Editing a nanobody against an arsenate reductase family protein

A leucine at the end of a target helix lay where a nanobody's framework met its second binding loop, CDR2, with aromatic rings from both resting against it. The target was an arsenate reductase family protein from Bacillota. All structures and outcomes here were computed predictions, and none was tested by experiment.

Target sequence: MCVYTFICYGKCSTCQKARRHLEELNVSFVVREIKEENPTVEELKEWCAMSGLPLRKFFNTSGIKYRELELSKKMDSLSDEEKLVLLASDGMLVKRPLLVSEDTVIVGYRSDVYEGLK

Starting nanobody: QWQLVESGGGLVQAGGSLRLSCTASGRSISGYIMGWYRQTAGNEREWVAFIYRPGDANYADSVKGRFTISRDNAKNTVYLQMNSLKPEDTAVYYCARLWADERTGRVYPYWGQGTPVTVSS

Co-folded model of the target and the binder:
């Protein structure tokens, strides 16, 4: 039986929907507020490696700061070190929710993906 | 240890200009994202501008077109040129370096002491 960490922003409607889905599935999880306990560089490196996703997939592209930093235009010119530092500096730049365990990283919420956790 | 020292703040009339400076000691600013934040009374610090390399910078929407951030890596200094100042720009301005602590993996902006700017109407 795996216990997940569900990393979210409590005021985000997508996170609320994802949490209800985990509860309906009876998945064991603990909640981590992304603004209060934002991911570290080490965590992001590990999750990136585990997921096989590029670091750009960990950015909250709908966020105000993402737009103000013009990250859609800058993403290809940023080094991985710069991406990690930006993501770790402000939890509101990080895509949410994240669902993580020792062997699993799910970035964002898709109901079909969560149904596979049963 | 790093130290960041801000200067150049003061009282200025609306429509005026100020140039803030931030000099780092202890280590080079080369290779780091440098920035300016500001804080008004009763509010959290808010991001104003970041600079990655000379000529490669981003600005908050509220200051875009009026403020210019620059860096001189040889002098270990970051600048914020503030033009067309408004009363809403009144704040304490902080220079910051974004740096990952190798031991913990955490990133905090490393802050200077701040320099107050007052824009009178």
């Amino acid at each position: 039986m795996c216990v997940y960490t569900f990393i979210c922003y409590g005021k985000c409607s997508t996170c609320q929907k994802a949490r209800r889905h985990l509860e309906e599935l009876n998945v064991s999880f603990v909640v981590r507020e992304i603004k209060e306990e934002n991911p570290t560089v080490e965590e992001l490196k590990e999750w990136c490696a585990m997921s096989g996703l590029p670091l750009r997939k960990f950015f909250n592209t709908s966020g105000i700061k993402y737009r103000e930093l013009e990250l859609s235009k800058k993403m290809d010119s940023l080094s991985d070190e710069e991406k990690l530092v930006l993501l770790a500096s402000d939890g509101m730049l990080v895509k949410r929710p994240l669902l993580v365990s020792e062997d699993t990283v799910i970035v964002g919420y898709r109901s079909d993906v969560y149904e596979g956790l049963k | 240890q790093w130290q960041l020292v801000e200067s150049g703040g003061g009282l200025v009339q609306a429509g005026g200009s100020l140039r803030l400076s931030c000099t780092a000691s202890g280590r080079s600013i080369s290779g780091y994202i440098m920035g300016w934040y500001r804080q008004t009374a009763g509010n959290e610090r808010e991001w104003v501008a970041f600079i990655y390399r000379p000529g490669d910078a981003n600005y908050a929407d509220s200051v875009k077109g009026r403020f210019t951030i620059s860096r001189d890596n040889a002098k270990n200094t970051v600048y914020l040129q503030m033009n067309s100042l408004k009363p809403e720009d009144t704040a304490v301005y902080y220079c910051a370096r974004l740096w990952a602590d190798e031991r913990t993996g955490r990133v905090y902006p490393y802050w200077g002491q701040g320099t107050p700017v007052t824009v009178s109407s």

That leucine was the target's Leu69, in a largely helical site that mixed nonpolar and charged side chains. The binder's CDR1 and CDR2 met the target around Glu82 and Leu86, while CDR3 reached from Val85 to Thr40. Each mutant carried one edit to the binder and was compared with the baseline, meaning the best design so far.

The first mutant, arginine 106 to lysine, was predicted to reduce affinity sharply. In the baseline, this CDR3 arginine lay against the target's Thr40; with lysine, the binder could not be placed reliably. Since the positive charge was preserved, arginine's reach or its flat, hydrogen-bonding tip may have mattered.

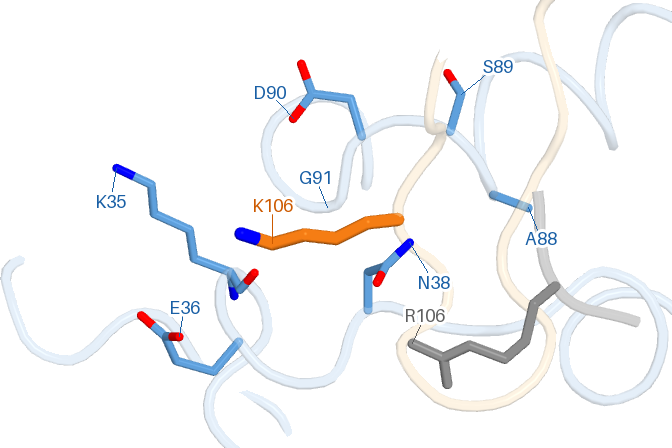
Arginine 106 (gray) to lysine (orange), overlaid on the earlier pose, with target residues including Glu36, Asn38 and Asp90 in blue. These views use one predicted model apiece and draw its polar contacts as dashes; some don't hold up in repeat predictions, and the text doesn't count them.

For tyrosine 52 to arginine, the computed verdict was strongly detrimental. The CDR2 tyrosine had rested on the target's Lys74 and Leu78, and the mutant gave no trustworthy complex. Arginine probably made a poor partner for that leucine and brought positive charge too near the lysine.

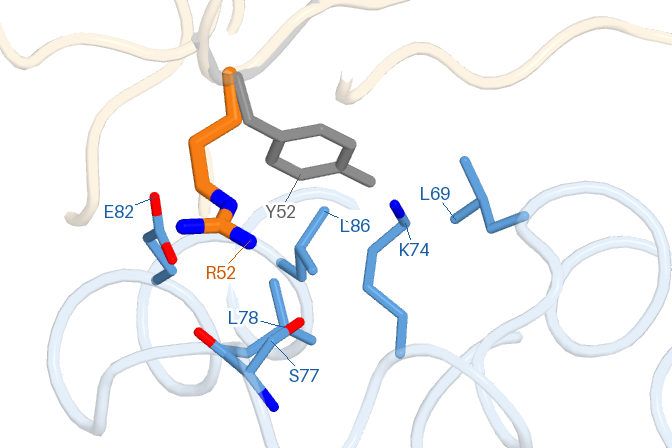
Tyrosine 52 to arginine, overlaid on the earlier pose near target Lys74, Leu78 and Leu86.

Changing phenylalanine 50 to isoleucine greatly weakened predicted affinity. The CDR2 ring had spanned the target's Leu69 and Leu86, and without it the binding mode became uncertain. Isoleucine is also nonpolar, but it presumably lacked the breadth to cover these leucines.

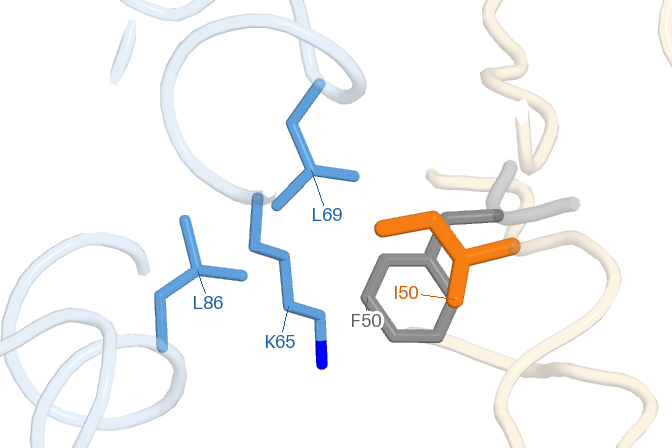
Phenylalanine 50 to isoleucine, with target Lys65, Leu69 and Leu86.

In the modelled complex, arginine 106 to alanine was a strongly affinity-reducing edit. It removed most of the side chain that had touched the target's Thr40, and no dependable arrangement emerged. Together with the lysine mutant, this suggested that neither a small residue nor charge alone could stand in for arginine.

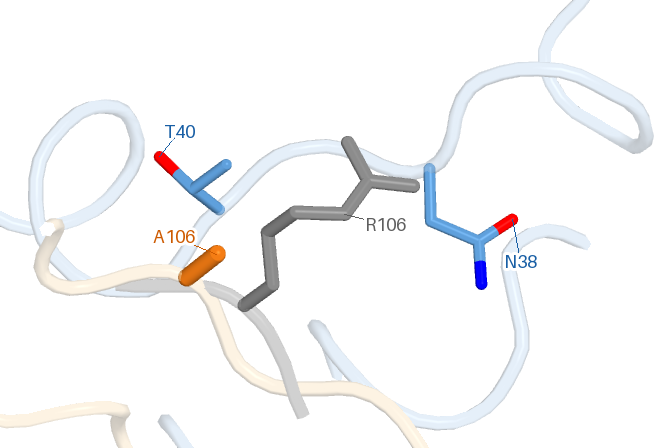
Arginine 106 to alanine, with target Asn38 and Thr40.

The prediction for arginine 53 to asparagine was heavily unfavorable. This CDR2 arginine had formed a salt bridge, a pairing of opposite charges, with the target's Glu82. Asparagine is short and neutral, which may explain why the mutant found no convincing position on the target.

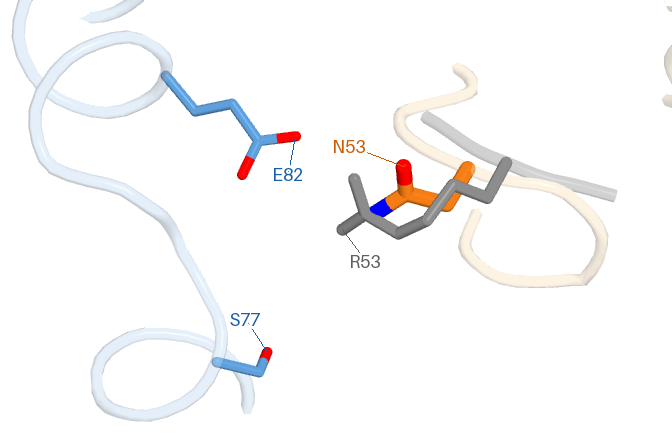
Arginine 53 to asparagine, with target Ser77 and Glu82.

Leucine 98 to isoleucine weakened computed affinity severely. The CDR3 leucine had touched the target's Val85 and Ser89, whereas the mutant's placement was too doubtful to interpret. These residues are isomers, so shape was the likely cause: isoleucine branches at the beta carbon, next to the backbone, and leucine one carbon farther out.

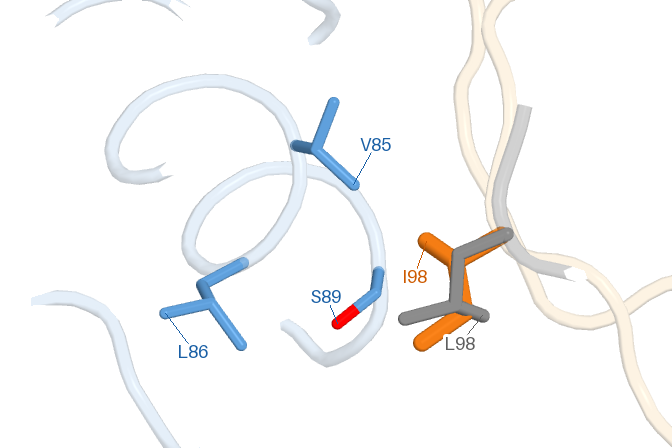
Leucine 98 to isoleucine, with target Val85, Leu86 and Ser89.

Valine 107 to isoleucine was modelled as a large loss of affinity. The CDR3 valine had nestled against the target's Val85, Ala88 and Ser89. Isoleucine added just one carbon yet left the complex unresolved, hinting that this spot had little spare room.

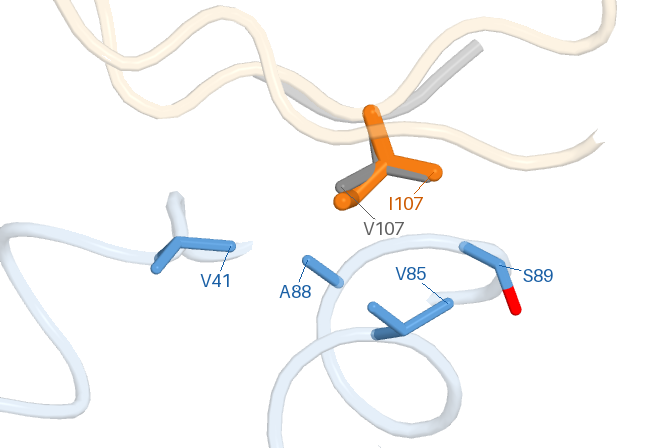
Valine 107 to isoleucine, with target Val41, Val85, Ala88 and Ser89.

For arginine 53 to lysine, the predicted verdict was severely detrimental. Lysine could in principle have kept the salt bridge to the target's Glu82, but no credible complex resulted. With asparagine also disfavored, the position seemed to depend on arginine's length or geometry.

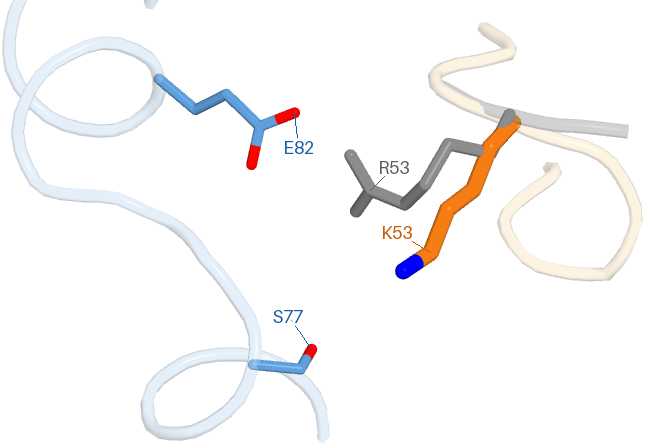
Arginine 53 to lysine, overlaid on the earlier pose near target Ser77 and Glu82.

Proline 54 to serine improved predicted affinity, and this mutant became the baseline. The CDR2 proline had made no consistent contact, and serine only grazed the target's Ser77. Nearby, however, the backbone of binder Arg53 gained a hydrogen bond to target Glu82, and binder Asn58 met target Lys74. Binder Asp61 no longer pressed on the similarly charged target Glu68, while binder Leu98 lost touch with target Ser89. Removing proline's rigid ring may have let the loop settle more comfortably.

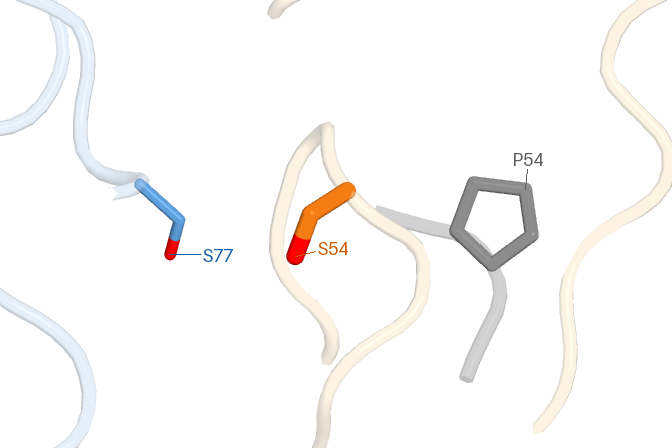
Proline 54 to serine beside target Ser77, with the old binder overlaid on the new pose.

On this new baseline, isoleucine 33 to lysine was predicted to reduce affinity drastically. The CDR1 isoleucine had leaned on the target's Glu82 and Leu86, and the mutant could not be positioned with any certainty. Despite the nearby glutamate, putting a charge against leucine probably cost more than a salt bridge could repay.

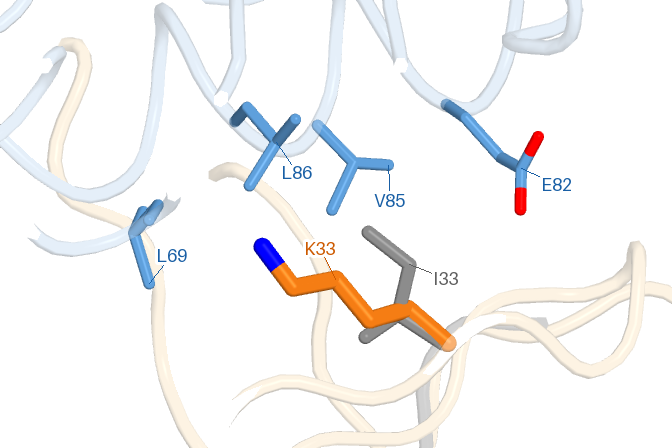
Isoleucine 33 to lysine, overlaid on the earlier pose near target Glu82, Val85 and Leu86.

The computed verdict on leucine 98 to valine was strongly negative. Leucine had still reached the target's Val85, but valine yielded no reliable binding mode. It is shorter and, like isoleucine, beta-branched, strengthening the inference that early branching did not suit this position.

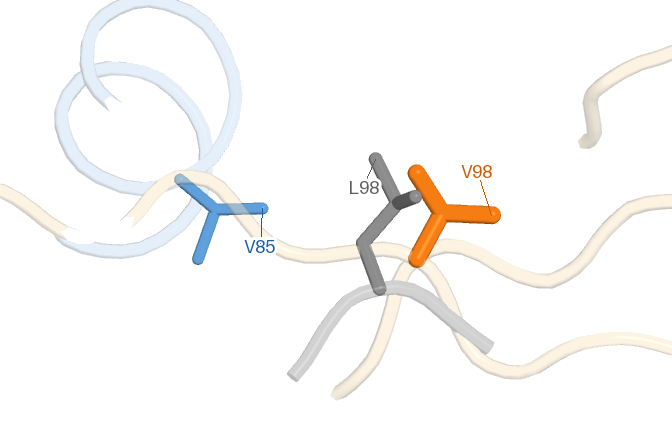
Leucine 98 to valine, overlaid on the earlier pose near target Val85.

Leucine 98 to tyrosine left predicted affinity about as it was, so leucine stayed. Tyrosine kept the contact with the target's Val85 and extended to Ser89, to no evident benefit. The position apparently had room for a larger side chain that did not branch at the beta carbon.

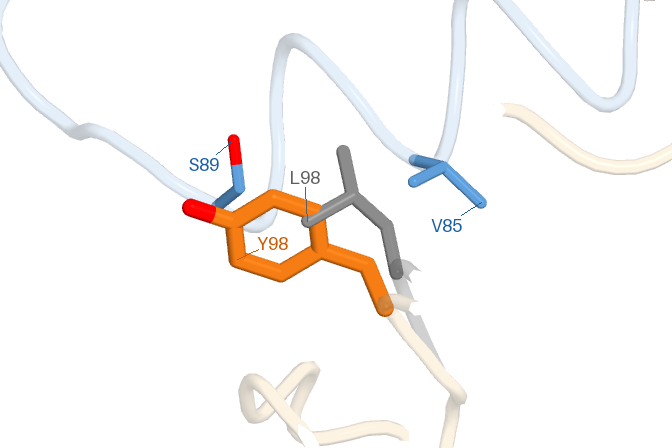
Leucine 98 to tyrosine, with target Val85 and Ser89.

Isoleucine 33 to asparagine was computed to be a sharply affinity-reducing edit. Where isoleucine had fitted against the target's Glu82 and Leu86, the mutant offered no dependable interface to inspect. Both a charged and a neutral polar replacement had now fared badly, pointing to a need for nonpolar surface here.

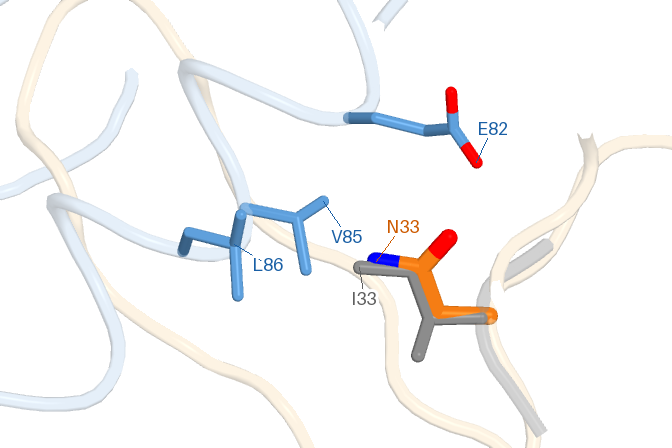
Isoleucine 33 to asparagine, overlaid on the earlier pose near target Glu82, Val85 and Leu86.

For asparagine 58 to serine, the predicted verdict was highly beneficial, and the edit joined Ser54 in the baseline. At this CDR2 position, serine still touched the target's Leu69 and hydrogen-bonded to its backbone, but gave up the contact with target Lys74. Binder Tyr52 gained contact with target Leu86, and the backbone of binder Asp61 bonded to target Glu68, though their negative charges drew close again. Binder Asp56 lost its salt bridge to Lys74. A smaller residue may have allowed closer seating, but these mixed changes did not fully explain so large a gain.

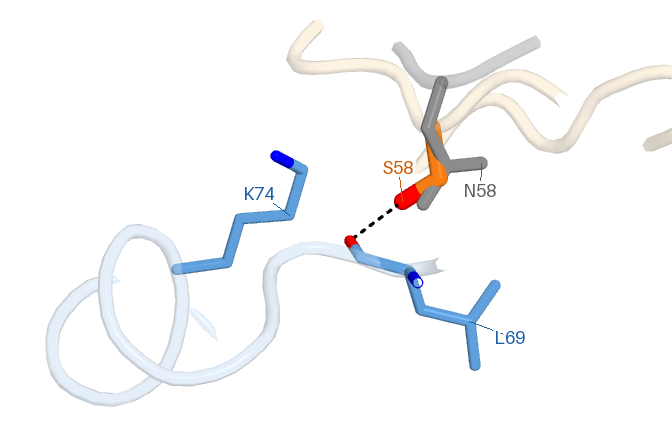
Asparagine 58 to serine, with target Leu69 and Lys74.

Aspartate 56 to lysine greatly weakened modelled affinity. Even without its salt bridge, the CDR2 aspartate had remained against the target's Lys74. Reversing the charge left the binder's placement in doubt, plausibly because the lysines repelled each other.

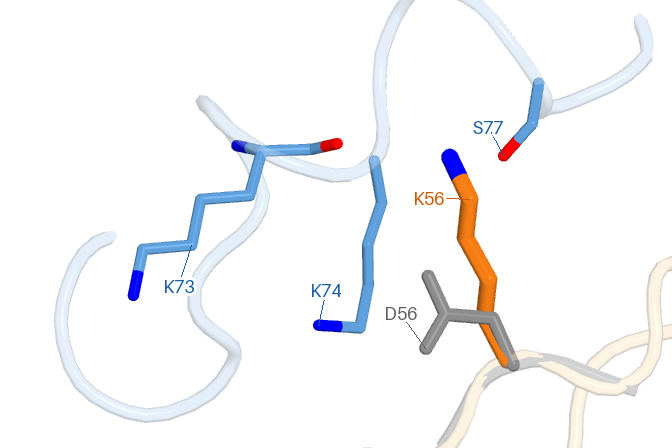
Aspartate 56 to lysine, overlaid on the earlier pose near target Lys73, Lys74 and Ser77.

In the predicted complex, glycine 105 to arginine reduced affinity. The CDR3 glycine had shared a backbone-to-backbone hydrogen bond with the target's Val41. Arginine lost that bond, lying instead along target Thr40 and Glu42 and forming a salt bridge with the latter. The new side-chain contacts apparently did not make up for the main-chain pairing.

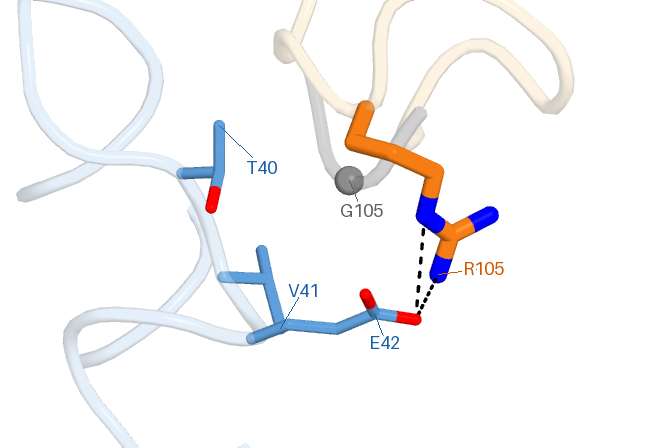
Glycine 105 to arginine, with target Thr40, Val41 and Glu42.

The computed verdict on phenylalanine 50 to tyrosine was inconsequential, and the edit was not kept. Either ring covered the target's Leu69 and Leu86, and in the mutant the binder's framework Trp47 also touched target Lys65. Set beside the isoleucine result, this suggested that the aromatic ring mattered and the added hydroxyl was merely tolerated.

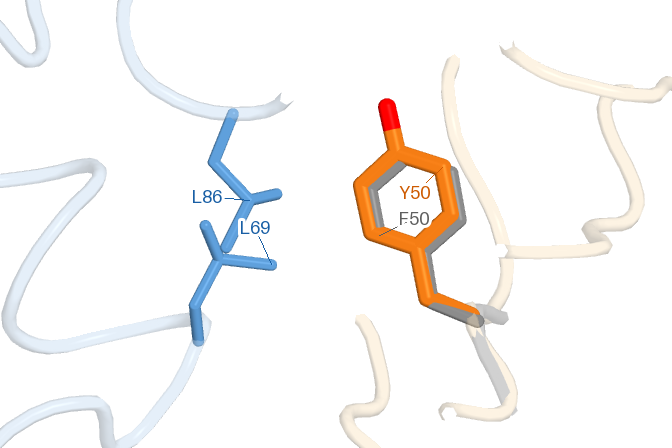
Phenylalanine 50 to tyrosine, with target Leu69 and Leu86.

Valine 107 to threonine left expected affinity essentially unchanged, so valine remained. Threonine preserved the contacts with the target's Val85, Ala88 and Ser89, hydrogen-bonded to the backbone of Val85, and paired its own backbone with that of Ala88. Unlike isoleucine, it is close to valine in size. Its new bonds may only have offset the cost of taking a hydroxyl out of water.

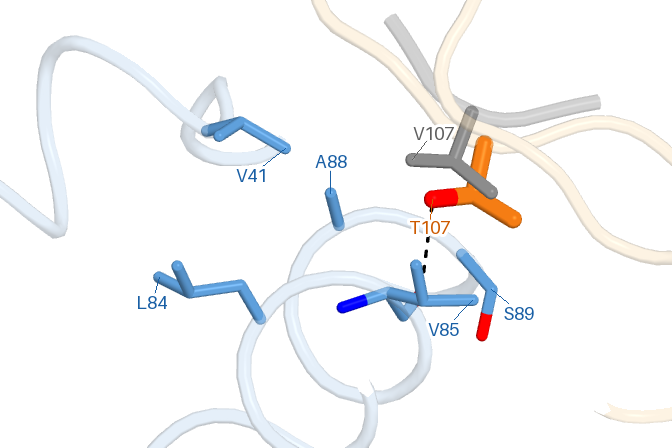
Valine 107 to threonine, with target residues including Val85, Ala88 and Ser89.

Alanine 100 to leucine was predicted to enhance affinity and was carried forward. The CDR3 alanine had only brushed the target's Val41, whereas leucine sat against it, probably filling a nonpolar gap. Elsewhere, binder Ile33 reached target Val85, binder Arg106 met target Asn38, and binder Val107 gained a backbone-to-backbone hydrogen bond with target Ala88.

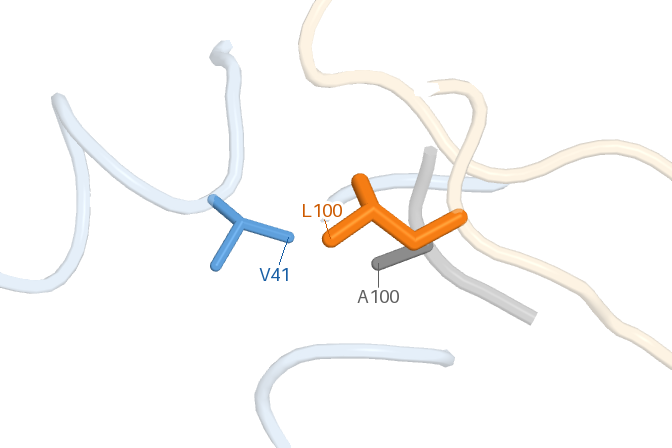
Alanine 100 to leucine, with target Val41.

The best design overall combined proline 54 to serine, asparagine 58 to serine and alanine 100 to leucine. It was predicted to bind far better than the starting nanobody, and its interface was modelled with confidence.

Final nanobody: QWQLVESGGGLVQAGGSLRLSCTASGRSISGYIMGWYRQTAGNEREWVAFIYRSGDASYADSVKGRFTISRDNAKNTVYLQMNSLKPEDTAVYYCARLWLDERTGRVYPYWGQGTPVTVSS

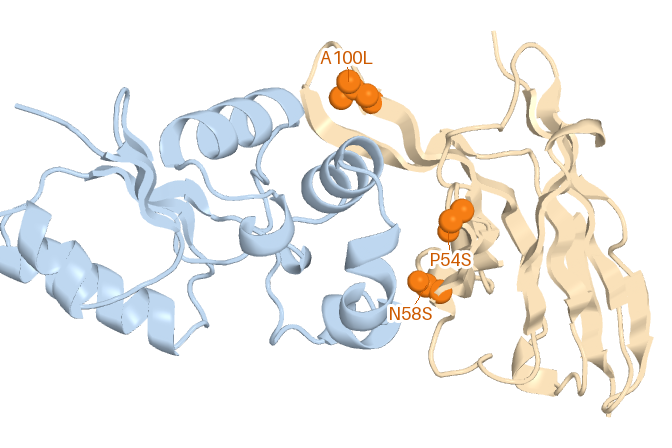
The whole final complex, with the target pale blue, the binder pale orange and the side chains of Ser54, Ser58 and Leu100 as orange spheres.

Taken together, the predictions favored a binder that covered the target's nonpolar helical surface with well-fitted side chains. That meant isoleucine at binder position 33 against target Val85 and Leu86, an aromatic ring at 50 over target Leu69, and tyrosine at 52 along target Lys74 and Leu78. In CDR3, they favored leucine or tyrosine at 98 against target Val85, leucine at 100 against target Val41, and a valine-sized residue at 107 beside target Ala88.

Around that core, they favored serine at binder positions 54 and 58, aspartate at 56 beside target Lys74, and glycine at 105 for backbone pairing with target Val41. Arginine was preferred at 106, where it finally hydrogen-bonded to target Asn38, and at 53, although the final model linked that residue to target Glu82 through its backbone instead of a salt bridge.

The things to avoid in the binder were polar residues at 33, positive charge at 52 or 56, beta branching at 98, and added bulk at 105 or 107. Even conservative swaps called for caution, since lysine for arginine and isoleucine for leucine or valine all brought large predicted losses.